# Redesigning a minibinder for an amino acid racemase

The binder covers a patch of helix and neighbouring loops on an amino acid racemase from Oscillospiraceae, a surface that mixes charged, polar and small side chains. Nobody has measured binding here: all structures and outcomes are computer predictions.

Target sequence: MKQKLGIIGGLGPMASAQFLELLTDRTDAATDQEHIEVFLYSRPQTPDRTAFLLGHSPESPYPVLLDSGRKLEQLGCGVLVMPCMTAYSFYPQLKAEFQARLINPILESAAVLKERGMKKVGIMATDGTLQVGTFQQALTDCGITPVVPDAAKQAEVMSIIYDDVKSGRPADMERFHAAAHSMRAQGAECVILGCTELSVIRQTQKIGSGFLDAMEVLADCAIRACGYRVKNAE

Starting binder: ESLEERLEKVGDMYLRFGFKDEDDIEDFFSFLFYIAEETGGSPEENEREVTAFVRAFARRSLKDEEFRRRFLDAYENYLRRRRARQ

Computed backbone of the complex, before any changes:
Amino acid sequence: MKQKLGIIGGLGPMASAQFLELLTDRTDAATDQEHIEVFLYSRPQTPDRTAFLLGHSPESPYPVLLDSGRKLEQLGCGVLVMPCMTAYSFYPQLKAEFQARLINPILESAAVLKERGMKKVGIMATDGTLQVGTFQQALTDCGITPVVPDAAKQAEVMSIIYDDVKSGRPADMERFHAAAHSMRAQGAECVILGCTELSVIRQTQKIGSGFLDAMEVLADCAIRACGYRVKNAE
Amino acid sequence: ESLEERLEKVGDMYLRFGFKDEDDIEDFFSFLFYIAEETGGSPEENEREVTAFVRAFARRSLKDEEFRRRFLDAYENYLRRRRARQ
Repeated sequence: MKQKLGIIGGLGPMASAQFLELLTDRTDAATDQEHIEVFLYSRPQTPDRTAFLLGHSPESPYPVLLDSGRKLEQLGCGVLVMPCMTAYSFYPQLKAEFQARLINPILESAAVLKERGMKKVGIMATDGTLQVGTFQQALTDCGITPVVPDAAKQAEVMSIIYDDVKSGRPADMERFHAAAHSMRAQGAECVILGCTELSVIRQTQKIGSGFLDAMEVLADCAIRACGYRVKNAE
Repeated sequence: ESLEERLEKVGDMYLRFGFKDEDDIEDFFSFLFYIAEETGGSPEENEREVTAFVRAFARRSLKDEEFRRRFLDAYENYLRRRRARQ
């Protein structure tokens, strides 16, 4: 049964635009009318997720995320996504409030890696996501050992996200690869891109195939949940 | 664990996953140099050791002659860019 897709977006705006493009490119459709009906609520005024989760801001994004999802449900969206991995720290609370299916790319990514037989997996994500531990818990629940960057490399990941990508500038690819390599040197068999801004890097830069893009996982799950087919799916 | 042993582990990893696209080739070179630098060699020693490894790896492990030629050409280009950053 075909469903409309609601995107709780603007988290950041560039990541939301790239997600819509990715979703469209990956949908197996021969005509415009075979594409998913999508409502994107790009709401960049949503309070910063990382700043709140780390205690740097008292303003919670949760009421705004909830309001956005409810508005999308009122438009008839049966499936909801948030192209912001840090926002999934609120997943249990949001899931409990929505009647629509909220796709959780963190859980789906861990499931993909478990199916592939991975034993040790690196995570690139915001400080907020790593502090809450959402990817780490999902991987551990699947029997996979999570690896995160050390403090110096994690500071570089944060700079890439905020000073480069969110600011509309090209990512420092040398620092990006160094962070990934540091985890691979610890035995990581794959590195999750666990921030939608890092997924923008994959879409705009050449990085190789040793990554699992959580945004791509989200798009594919959303396509299937809406009753459509992913291109070249196996 | 020696530099050579660590480089061999990287080689084994990429043979297992395969070079799925051209970007994996550059990622491979980047990782080999990362390992060499982490082991603490001088830039000159690292270039020598990684270069010797890359050439032996290509000869030993890359069976398709056209791909091997492109792989080694990509390495020479990678070295040129790396030296320019110094």

The binder has 86 residues, so any higher residue number belongs to the target. Its second helix runs across the target's His181, Arg184 and Ala185 and reaches the loop spanning Lys206 to Gly210. Each design below is compared with the working design, meaning the best one so far.

## Phe17→Arg

What does Phe17→Arg do to the binder's affinity for the target? It is predicted to raise it.

In the binder's first helix, Phe17 rests against the target's Glu189. Arginine gives up that contact and sits near Arg184, another positive charge. Elsewhere, the binder's Tyr34 gains contact with Ala178, while its Lys20 eases off Ser209. These contacts do not readily explain the gain, since like charges normally repel. Arg17 enters the working design.

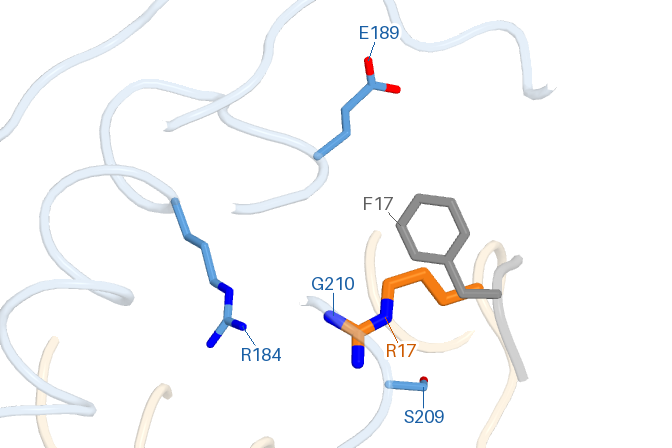
Phe17→Arg with the target's Arg184, Glu189, Ser209 and Gly210, showing the old side chain in gray, the new one in orange and target residues in blue. Dashes in these pictures mark polar contacts in a single prediction; the discussion ignores those that don't recur across predictions.

## Met13→Arg, Arg17→Asn, Asp24→Tyr and Tyr34→Phe

What happens to binding if we go with Met13→Arg, Arg17→Asn, Asp24→Tyr and Tyr34→Phe? Predicted binding gets much weaker.

The binder no longer has a reliable placement, so its new contacts are unknown. Beforehand, Asp24 in the second helix hydrogen-bonds to the target's Ser209, and Tyr34 lies against Ala178, His181 and Ser182. A bulky tyrosine may not fit where aspartate does, and Arg13 could add positive charge near Arg184, but no one mutation can be blamed.

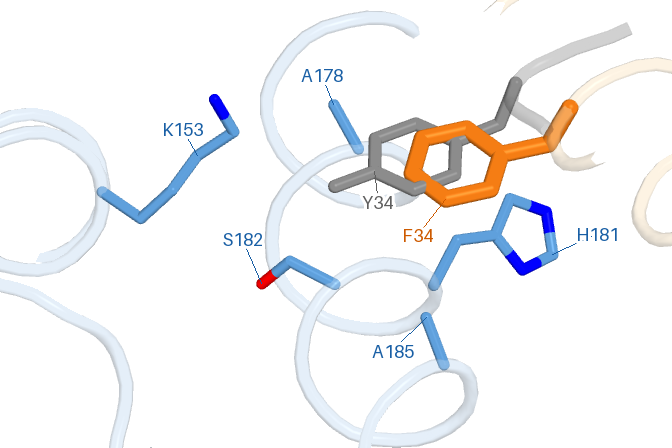
Tyr34→Phe with the target's Lys153, Ala178, His181, Ser182 and Ala185.

## Tyr14→Arg, Arg17→Lys, Lys20→Val and Arg85→Ile

Do Tyr14→Arg, Arg17→Lys, Lys20→Val and Arg85→Ile affect how the binder binds? They seem to: modelled binding weakens sharply.

Again, no dependable arrangement emerges. Arg85, in the binder's fourth helix, normally forms a salt bridge with the target's Glu174, which isoleucine cannot do. Tyr14 grazes Arg184, so arginine there might be repelled. Either could contribute, as could the other mutations.

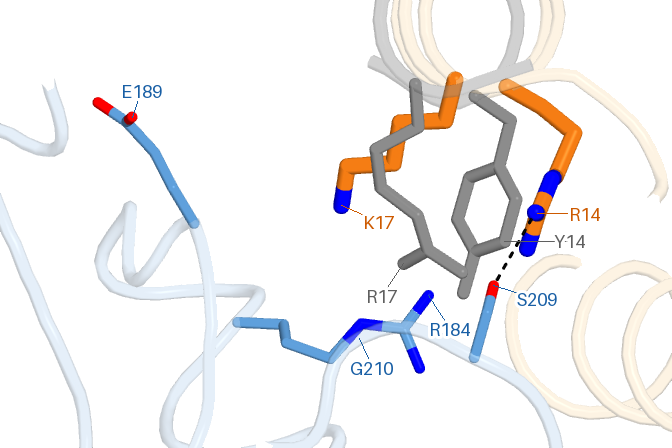
Arg17→Lys and Tyr14→Arg with the target's Arg184, Glu189, Ser209 and Gly210.

## Arg17→Leu and Arg85→Gln

Would the binder bind better or worse after Arg17→Leu and Arg85→Gln? Worse, according to the prediction.

Leu17 removes the like-charge pairing but only brushes the target's Glu189. Neutral Gln85 loses the salt bridge to Glu174 and finds no lasting partner. The binder's Ser30 and Phe31 also loosen their hold on His181. The missing salt bridge is a plausible cause, though this pair does not isolate it.

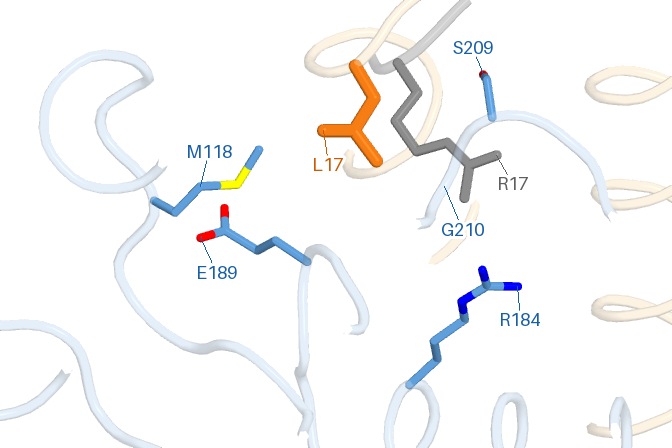
Arg17→Leu with the target's Met118, Arg184, Glu189, Ser209 and Gly210.

## Met13→Ile

What does Met13→Ile do to affinity? It lowers the computed affinity.

From the first helix, flexible Met13 just reaches the target's Arg184 and Ala188. Isoleucine keeps no stable contact. It is shorter and branches next to the backbone, so it may lack the reach this position needs.

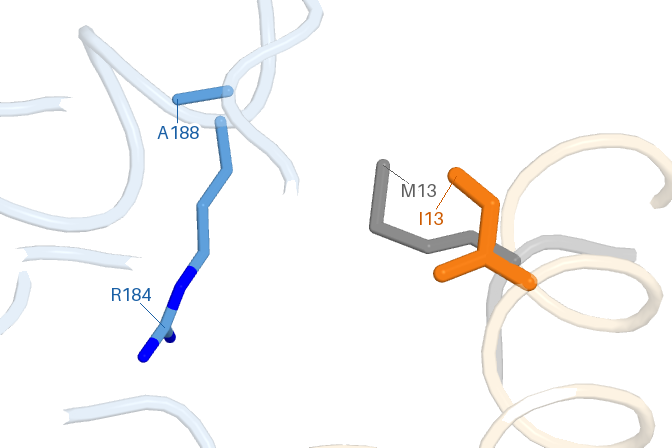
Met13→Ile with the target's Arg184 and Ala188.

## Phe31→Trp

What happens to binding with Phe31→Trp? It is expected to get far weaker.

Phe31, in the second helix, nestles against the target's His181, Arg184 and Ala185, and its backbone hydrogen-bonds to His181. Tryptophan keeps most of this but loses Ala185, while the binder's Lys20 regains Ser209. The larger ring probably cannot seat as snugly against the target helix.

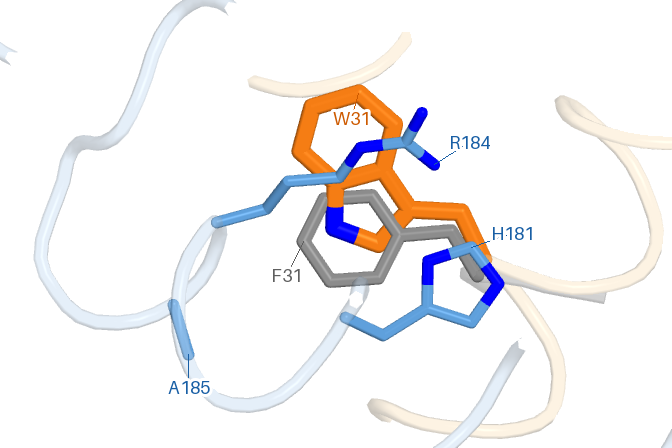
Phe31→Trp with the target's His181, Arg184 and Ala185.

## Arg17→Glu and Lys20→Phe

Do Arg17→Glu and Lys20→Phe change binding? They appear to: predicted binding falls steeply.

Glutamate might seem a natural partner for the target's Arg184, but the acidic Glu189 is also nearby. Phe20 puts a greasy ring in a binder loop where lysine only skims Ser209. With the complex too uncertain to read, neither effect can be confirmed.

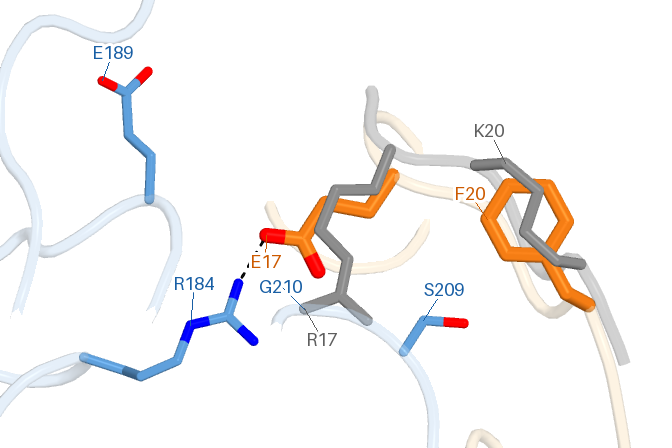
Arg17→Glu and Lys20→Phe with the target's Arg184, Glu189, Ser209 and Gly210.

## Ser2→Thr and Asp23→Ala

Would the binder do better or worse after Ser2→Thr and Asp23→Ala? Better, as modelled.

Position 2 stays clear of the target. In the second helix, Asp23 leans on the target's Lys206 without forming a salt bridge, and alanine keeps that contact. The binder's Arg17 now meets Gly210, though Ser30 packs less against His181. A small helix-favoring residue may suit position 23, but the credit belongs to the pair. Both mutations are carried forward.

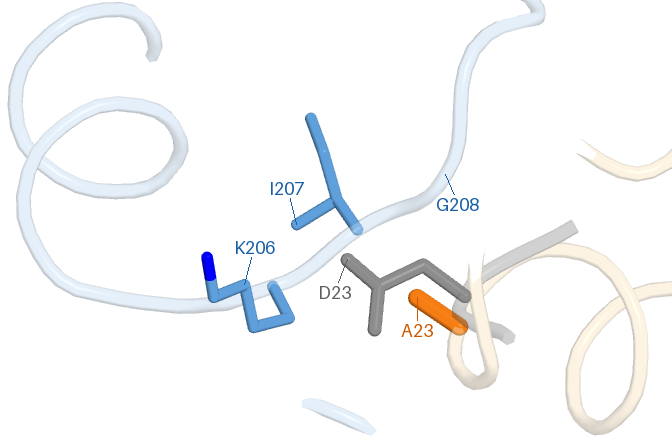
Asp23→Ala with the target's Lys206, Ile207 and Gly208.

## Val10→Ala, Met13→Leu, Ile35→Phe and Tyr75→Leu

What do Val10→Ala, Met13→Leu, Ile35→Phe and Tyr75→Leu do to affinity? The predicted affinity rises.

Leu13 settles against the target's Glu189, replacing methionine's faint contacts. Leucine branches farther from the backbone than isoleucine, which may explain their different reach. In the second helix, Phe35 presses on Ala185, which Ile35 only grazes. Positions 10 and 75 make no lasting target contact either way. Closer packing is a likely reason for the gain, though individual shares are unknown. All four join the working design.

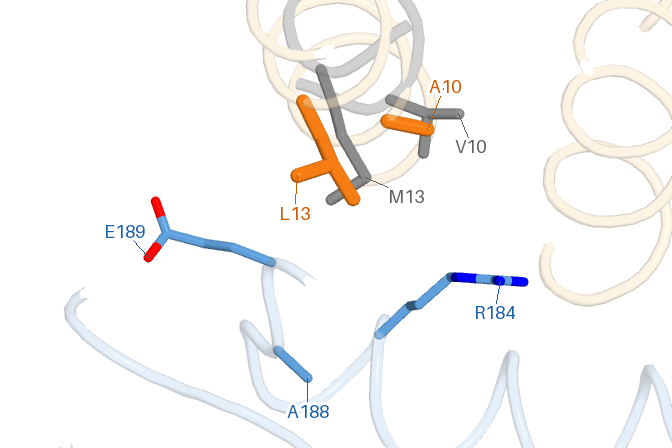
Met13→Leu and Val10→Ala with the target's Arg184, Ala188 and Glu189.

## Arg80→Glu

What happens if we go with Arg80→Glu? Nothing really; computed binding is roughly unchanged.

Neither side chain engages the target from this spot in the fourth helix, which probably explains why reversing the charge matters so little. The working design keeps Arg80.

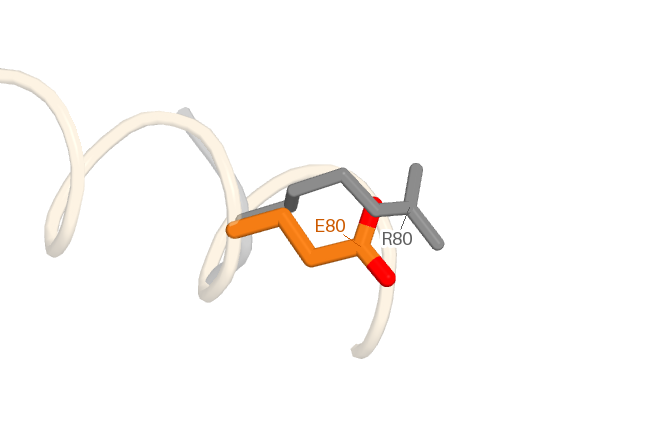
Arg80→Glu, with no target residue close enough to draw.

## Asp24→Glu and Phe31→Met

Do Asp24→Glu and Phe31→Met affect binding? They seem to: predicted binding weakens greatly.

Asp24 fits against the target's Gly208 and Ser209, hydrogen-bonding to the serine's backbone and side chain. Glutamate keeps the charge but extends it, while methionine replaces the flat ring lying on His181, Arg184 and Ala185. The binder finds no convincing placement, and either mutation could be responsible.

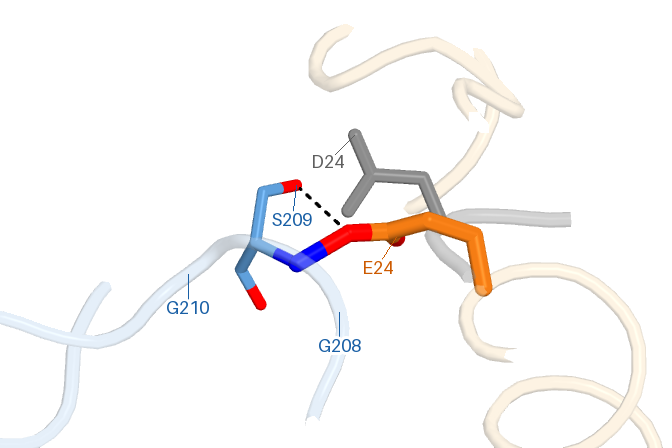
Asp24→Glu with the target's Gly208, Ser209 and Gly210.

## Asp24→Asn

Would binding be better or worse after Asp24→Asn? Much worse, the prediction says.

Asparagine keeps the packing and the bond to the target's Ser209 side chain, but loses the bond to its backbone. New hydrogen bonds from the binder's Tyr14 to Arg184, Arg17 to Ser209 and Asp27 to His177 do not compensate. Since the shape hardly changes, aspartate's charged, hydrogen-bond-accepting oxygens probably matter.

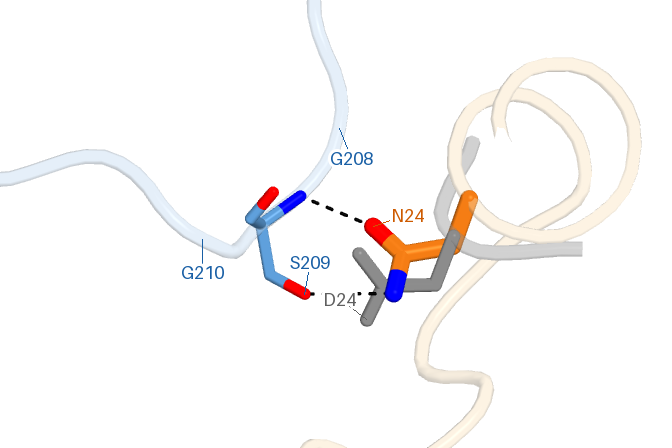
Asp24→Asn with the target's Gly208, Ser209 and Gly210.

## Asp24→Thr

What does Asp24→Thr do to affinity? It is predicted to lower it, though less than asparagine does.

Threonine hydrogen-bonds to both the backbone and side chain of the target's Ser209, but loses the charge and the packing on Gly208 and Ser209. The binder's Tyr14 and Asp27 again bond to Arg184 and His177, respectively. Keeping the backbone bond may soften the loss, yet hydrogen bonding alone seems insufficient.

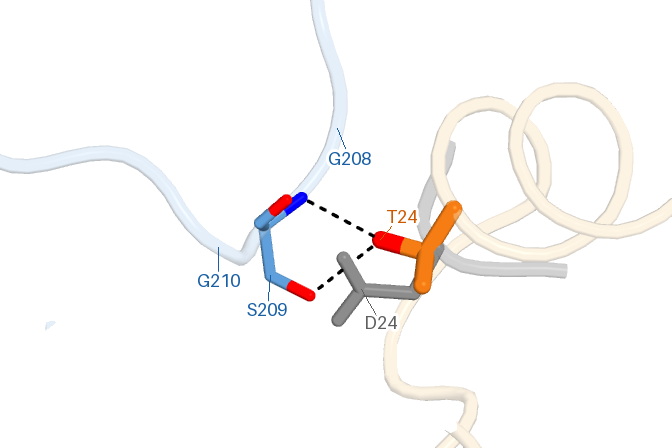
Asp24→Thr with the target's Gly208, Ser209 and Gly210.

## Phe28→Leu

What happens to binding with Phe28→Leu? It is expected to stay about the same.

Although position 28 lies in the second helix, neither residue keeps contact with the target, and leucine preserves the hydrophobic character. Phe28 stays.

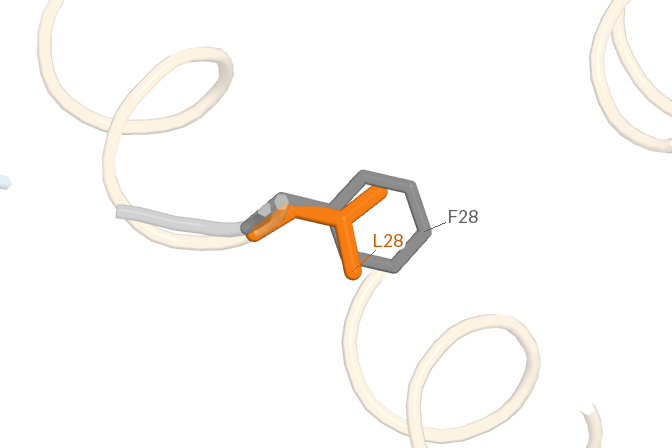
Phe28→Leu, with no target residue near enough to show.

## Arg16→Asp, Lys20→Glu, Ala23→Met and Phe35→Lys

Do Arg16→Asp, Lys20→Glu, Ala23→Met and Phe35→Lys affect binding? Apparently so: modelled binding becomes far weaker.

The binder's position on the target becomes uncertain. Asp16 could bring negative charge near the target's Glu189, Glu20 reverses a charge beside Ser209, Met23 adds bulk by Lys206, and Lys35 replaces the ring covering Ala185. Their effects cannot be separated.

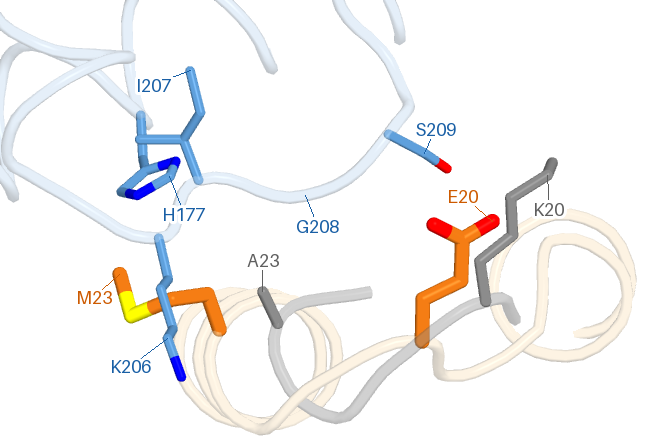
Ala23→Met and Lys20→Glu, laid onto the earlier design's pose, with the target's His177, Lys206, Ile207, Gly208 and Ser209.

## The resulting binder

The best design overall carries Ser2→Thr, Val10→Ala, Met13→Leu, Phe17→Arg, Asp23→Ala, Ile35→Phe and Tyr75→Leu. It is predicted to bind far better than the starting binder, with a confidently modelled interface.

Final sequence: ETLEERLEKAGDLYLRRGFKDEADIEDFFSFLFYFAEETGGSPEENEREVTAFVRAFARRSLKDEEFRRRFLDALENYLRRRRARQ

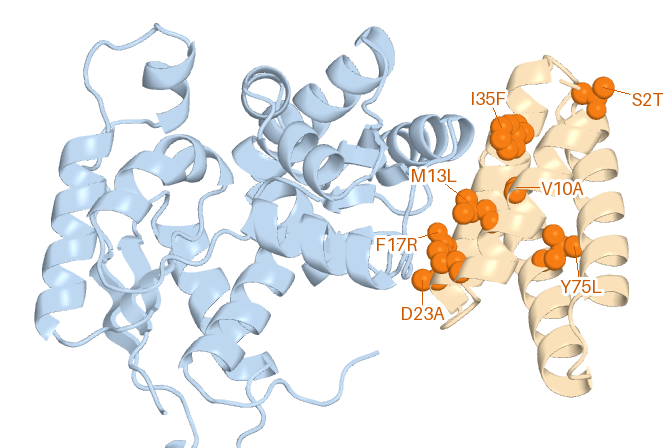
The final complex, with the target in pale blue, the binder in pale orange and side chains that differ from the start as orange spheres.

## What this target wants

The predictions favor an interface built on the binder's second helix. Its clearest needs are a short, charged aspartate at 24 for the target's Ser209 loop and a phenylalanine at 31 for His181, Arg184 and Ala185. Around them, Asp27 forms a salt bridge with Arg184, Ser30 hydrogen-bonds to His181, and Tyr34 lies on His181 and Ser182, although none of these three was mutated alone.

At the edges, arginine is preferred to phenylalanine at 17. Leu13 against Glu189, small Ala23 against Lys206, aromatic Phe35 over Ala185 and positive Arg85 beside Glu174 also look favorable, on evidence from combined mutations.

The predictions argue against replacing Asp24 even with similar side chains, enlarging Phe31 to tryptophan, or placing isoleucine at 13. Positions 28 and 80, which lack steady target contact, tolerate the mutations tried but offer no predicted gain.